Student: The target is a ChrR-like cupin domain-containing protein: MVALTALLALPSSAGDGSAPEGFVEVPAHAVQWRPHPAVKGAEYAILLGRPDEAQPLVVRIKFPPRARVPPHTHLDARSYTVLAGQWQLGFGREFDTTRLITYEAGSFYRLPAGTPHFQMSGDAGAIIQIESMGPTGTRFFEQ

The starting design is an 80-residue minibinder: MKFNKNMTKKEIIELAIKLLKEKDYEALGVELIEEQRKNWIEYLEEAKKEIEESDEEDEDLEDYGIYPKDGKTLKLPPFY

How does it sit?

Tutor: Nothing here is measured; structures and outcomes alike are computed predictions. The binder's tail, P77 to Y80, nestles among the target's strands and loops. Its second helix lays Q36, N39, W40 and Y43 along the target loop around P37. Binder E31 pairs backbones with target T138, while binder E62 and D63 form salt bridges with target R50 and R34.

Student: What does the first step, Q36->K + Y67->W + K69->I, do?

Tutor: It ranks far lower. Originally, binder Q36 touches target A38 and F140, binder Y67 hydrogen-bonds to target Y44, and binder K69 grazes target D52. Tryptophan lacks tyrosine's hydroxyl, which may matter, but the variant has no reliable pose to inspect.

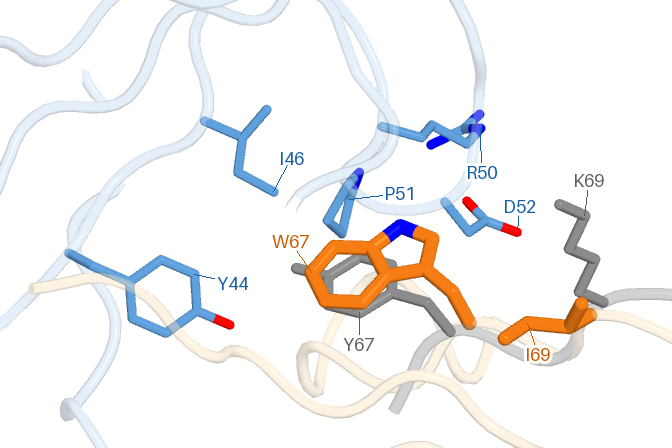
Y67->W + K69->I near target Y44, R50 and D52, with old side chains gray, new ones orange and target residues blue. In every panel, a dashed line is a polar contact in that particular model; the description keeps to bonds found in a majority of the models.

Student: And E62->Q + P78->Y?

Tutor: A predicted loss, with uncertain placement. Glutamine removes the charge that pairs with target R50, and tyrosine may be too bulky where proline fits against target P51, T136 and G137.

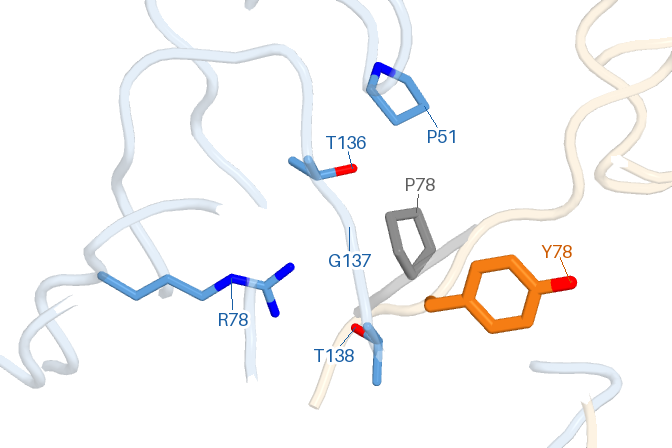
P78->Y beside target P51, R78 and T136 to T138.

Student: What about K5->F + Q36->V + Y43->F?

Tutor: Predicted affinity falls, and no clear pose emerges. Binder K5 has no steady contact to lose, whereas Q36 and Y43 lie against the target's P37 loop. Valine suits helices poorly, but its effect isn't isolated.

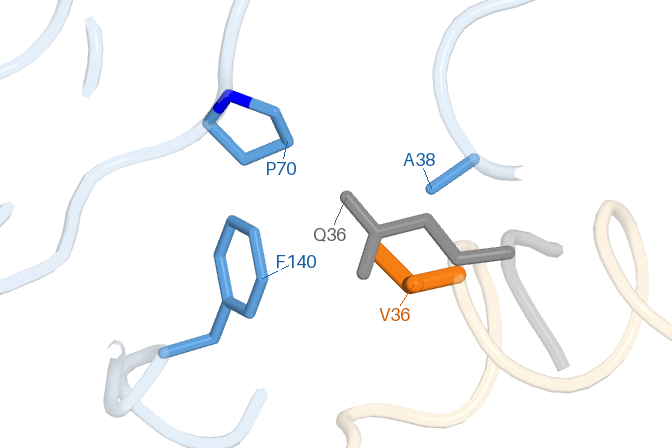
Q36->V with target A38, P70 and F140.

Student: Suppose it's Q36->V + Y80->S?

Tutor: That ranks lower too. Besides the helix mutation, serine removes a ring that touches target V39, V69, H72 and their neighbors. Lost packing is plausible, though the new arrangement is unresolved.

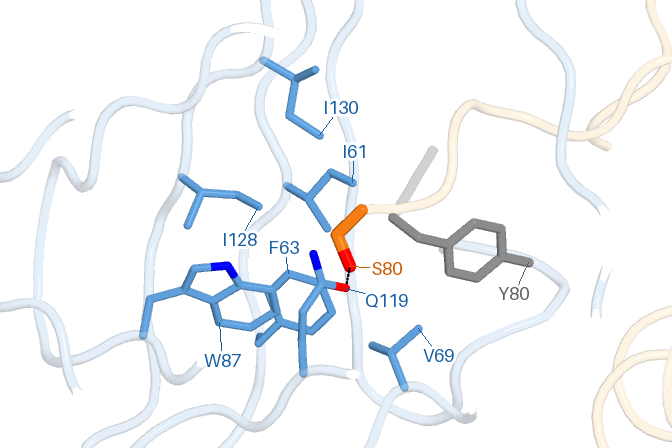
Binder Y80->S among target I61, F63, V69, W87 and Q119.

Student: How does Q36->L + K75->R fare?

Tutor: It's a large predicted loss, so the start remains the current lead. Binder K75 touches target P51 and D52 and hydrogen-bonds to the T136 backbone. Arginine keeps the charge with a broader tip, and leucine makes binder position 36 nonpolar. Without a dependable pose, the cause stays open.

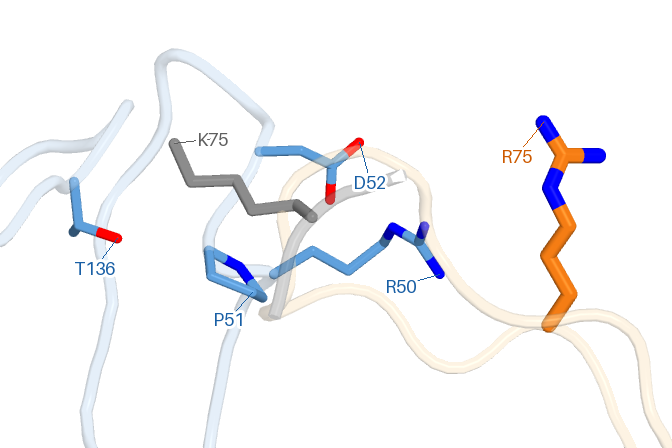
K75->R, laid onto the earlier design's pose, near target R50, P51, D52 and T136.

Student: What happens with F79->H + Y80->P?

Tutor: Predicted affinity rises, making this the current lead. The tail rearranges. Binder F79 lies against target I46, L57, V59 and I61, but H79 instead meets target H36, T138 and F140, former partners of the terminal tyrosine. Binder P80 settles against target V39, I61, F63 and V69, keeping backbone hydrogen bonds to target H74 and Y80 and adding one to Q119. Compact, nonpolar proline may suit that pocket while histidine covers its more polar surroundings, though neither earns the credit alone.

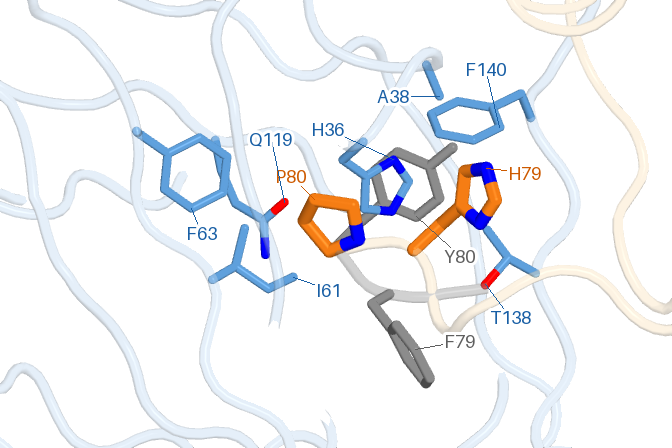
F79->H + Y80->P amid target H36, I61, F63, Q119, T138 and F140.

Student: From there, W40->Y + I51->V?

Tutor: It ranks far lower and can't be placed with confidence. In the current lead, W40 rests on target P37, and aromatic rings generally stack well on proline. Binder I51 has no steady target contact, so any effect there may be indirect.

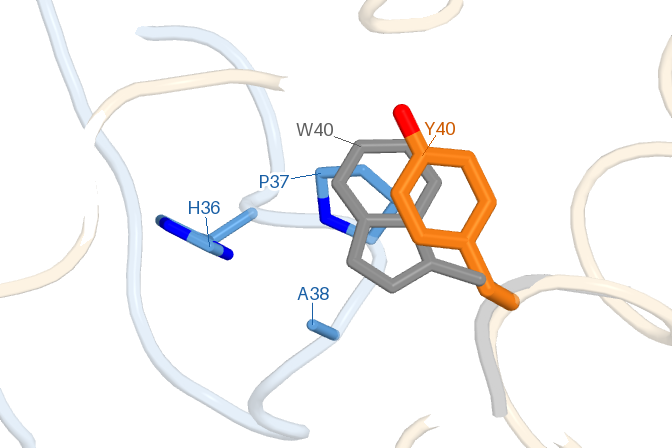
W40->Y beside target H36, P37 and A38.

Student: And W40->Y + Y43->F?

Tutor: This step is a predicted loss. Both new rings still reach target P37, but binder N39 loses its packing and hydrogen bond there. The helix may sit less well on the loop despite staying aromatic.

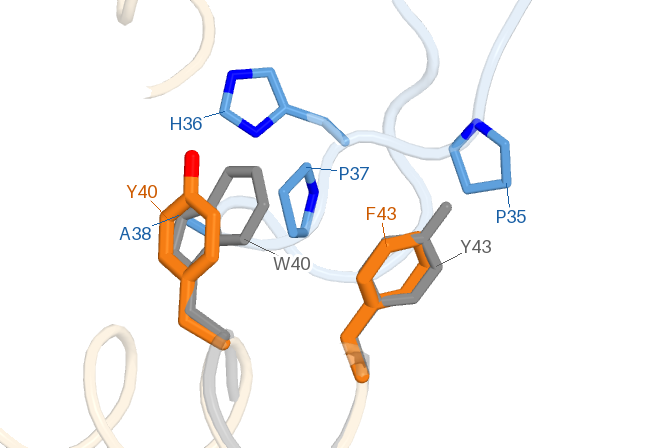
W40->Y + Y43->F along target P35 to A38.

Student: What comes of E31->V + E34->D + W40->Y?

Tutor: Predicted affinity falls. Binder V31 preserves the backbone bonds to target T138 and F140, and binder position 34 stays out of steady contact. Binder N39 again lets go of target P37, making the shared W40->Y a suspect. Binder E62 also loses its backbone bond to target R34.

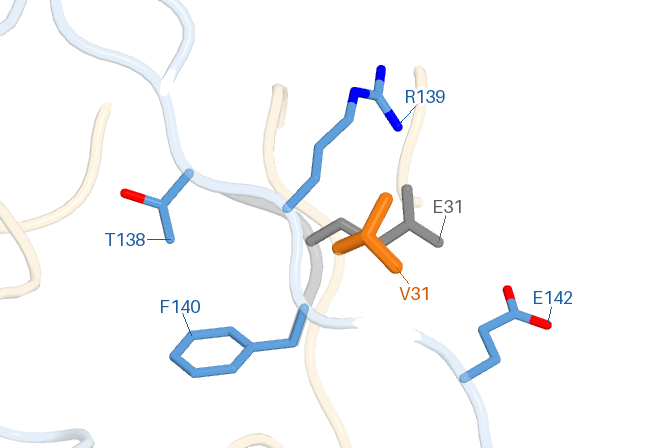
E31->V next to target T138, R139, F140 and E142.

Student: How about W40->Y + Y43->F + E59->I?

Tutor: A large predicted loss, with no trustworthy pose. Both rings facing target P37 change again, while binder E59 has no regular partner on the target. The contacts don't explain why this drop is steeper than with the ring mutations alone.

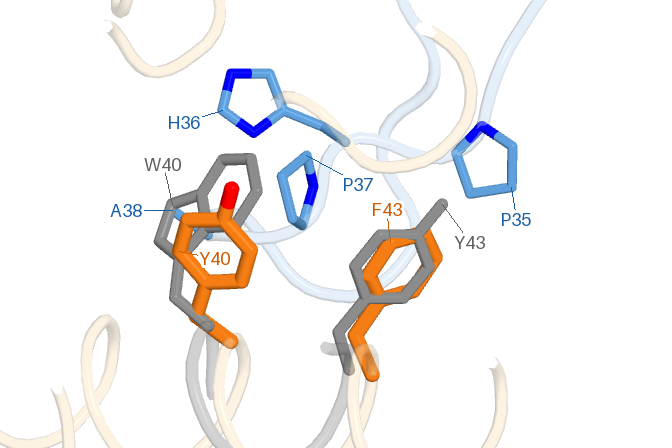
W40->Y + Y43->F near target P35, H36, P37 and A38.

Student: What does E31->V + S54->M + P68->I give?

Tutor: It ranks higher and becomes the current lead. Binder V31 retains the backbone bonds to target T138 and F140, binder I68 retains the one to target R50, and binder M54 makes no steady contact. Valine and isoleucine favor extended backbones and might stabilize those bonds, but no new contact accounts for the gain.

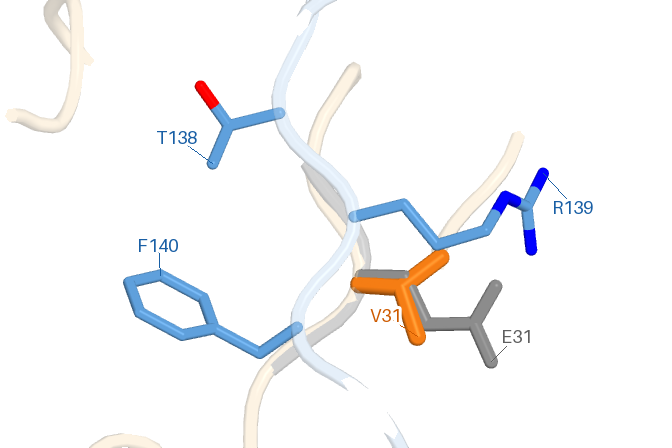
E31->V alongside target T138, R139 and F140.

Student: Then E62->Y + P80->L?

Tutor: Predicted affinity falls sharply. Tyrosine gives up the salt bridge to target R50 and the backbone bond to R34. Leucine leaves target I61, F63 and V69 for H36, V39 and F140, losing the bonds to target H74, Y80 and Q119. Either disruption could be costly, and being nonpolar seems insufficient to hold that pocket.

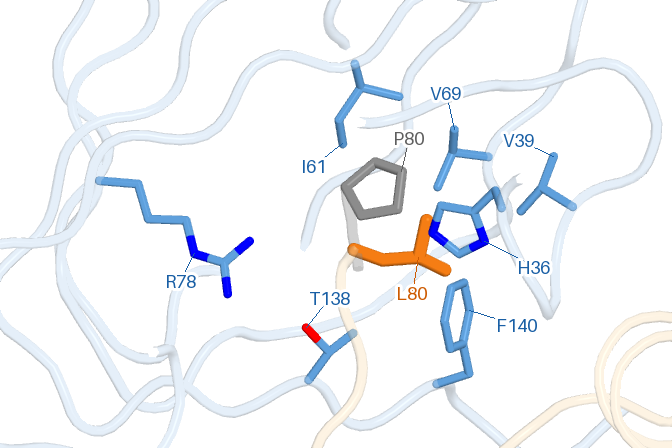
P80->L with target H36, V39, I61, V69 and F140.

Student: And Y43->H + D63->N?

Tutor: It ranks about level, so the current lead stays. Histidine still presents a ring to target P35 and P37, and asparagine replaces the salt bridge to target R34 with a hydrogen bond. Keeping the same partners probably explains the tolerance.

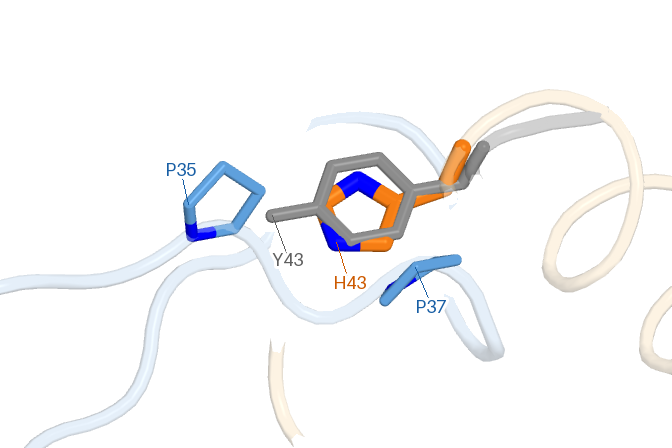
Y43->H against target P35 and P37.

Student: Where does V31->I + E62->D land?

Tutor: It ranks far lower, with its placement in doubt. The shorter aspartate might struggle to reach target R50, or the larger isoleucine might disturb pairing with target T138 and F140. Similar chemistry doesn't guarantee similar geometry.

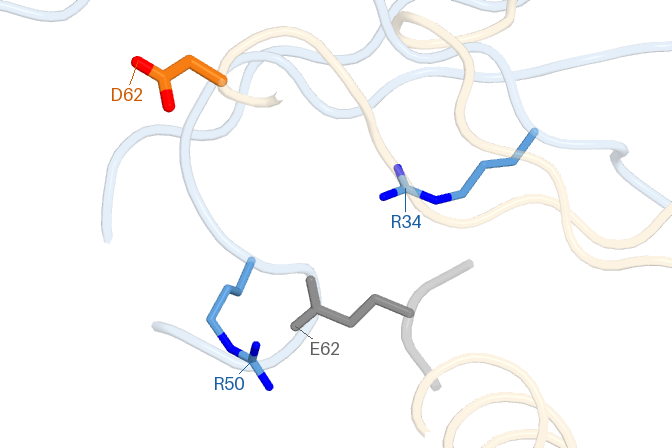
E62->D, laid onto the earlier design's pose, near target R34 and R50.

Student: What about K18->E + E59->I?

Tutor: That's a predicted gain, and both mutations carry forward. Neither position, in the binder's first helix and a loop respectively, steadily touches the target before or after. Binder P80 regains contact with target V39, but that hardly explains the result. E59->I also appears in an earlier large loss, so a combination's outcome needn't apply to each member.

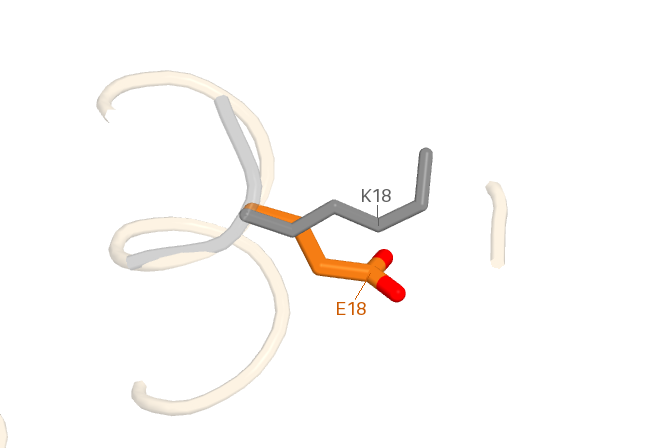
K18->E, with no target residue close enough to draw.

Student: How does I33->P + Y43->F compare?

Tutor: It ranks far below the current lead. Binder position 33 shifts from target P70 to F140, binder V31 loses its backbone bond to target T138, and binder N39 switches its hydrogen bond from target P37 to A38. Proline may constrain the loop entering the helix and displace its neighbors.

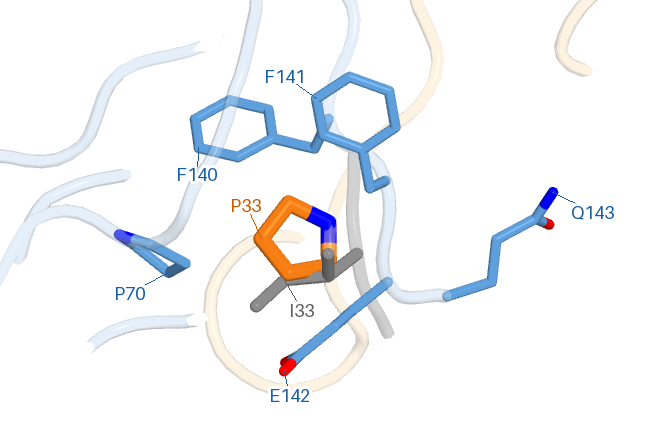
I33->P near target P70 and F140 to Q143.

Student: And I33->P + W40->Y + K72->Q?

Tutor: Predicted affinity falls steeply. Proline again meets target F140, which binder L32 no longer touches. Binder Y40 gains a backbone bond to target P37 but loses contact with A38, and binder N39 shifts as before. Binder position 72 has no steady contact either way. The repeated pattern suggests proline contributes, without isolating it.

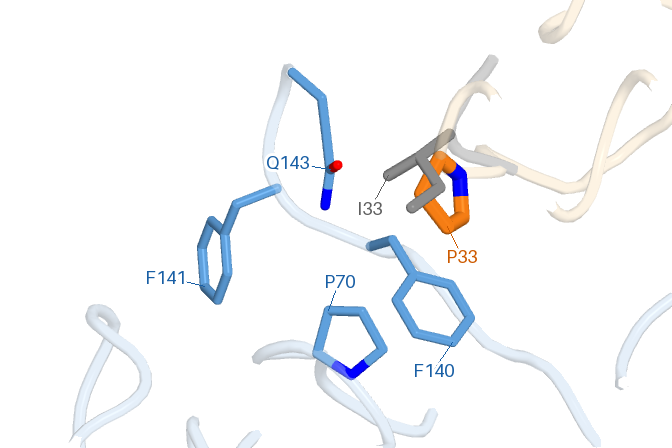
I33->P beside target P70, F140, F141 and Q143.

Student: Which design is best overall?

Tutor: The one carrying K18->E + E31->V + S54->M + E59->I + P68->I + F79->H + Y80->P. It ranks far higher than the start, and its predicted interface is confident.

Its sequence is: MKFNKNMTKKEIIELAIELLKEKDYEALGVVLIEEQRKNWIEYLEEAKKEIEEMDEEDIDLEDYGIYIKDGKTLKLPPHP

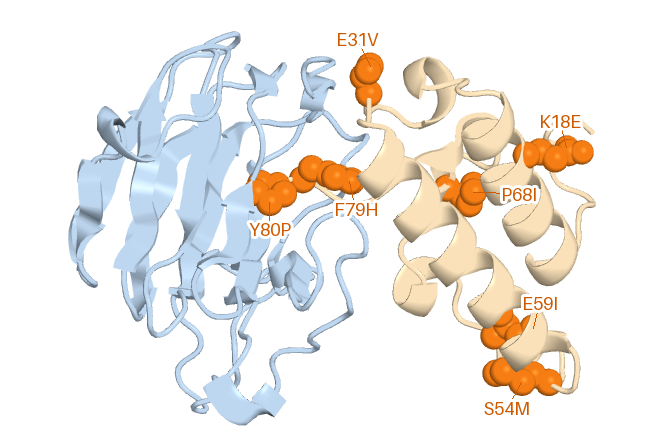
The whole final complex, with the target pale blue, the binder pale orange and side chains that differ from the start as orange spheres.

Student: So what does this target want from a binder?

Tutor: The predictions favor a tail of P78, H79 and P80, with histidine against target H36 and F140, and the compact terminal proline against target I61, F63 and V69, its backbone hydrogen-bonded. On the helix, they favor Q36, a hydrogen-bonding N39 and the broad ring of W40 along the target's P37 loop, with tyrosine or possibly histidine at binder position 43. Binder positions 31 and 68 supply backbone bonds and accommodate valine and isoleucine respectively. Target R50 and R34 appear best served by glutamate at binder position 62 and an acidic or hydrogen-bonding residue at 63.

The predictions discourage replacing binder Q36 or E62, or introducing proline at 33, tyrosine at 40 or 78, or leucine or serine at 80. Every step combines mutations, so each single-position preference remains an inference.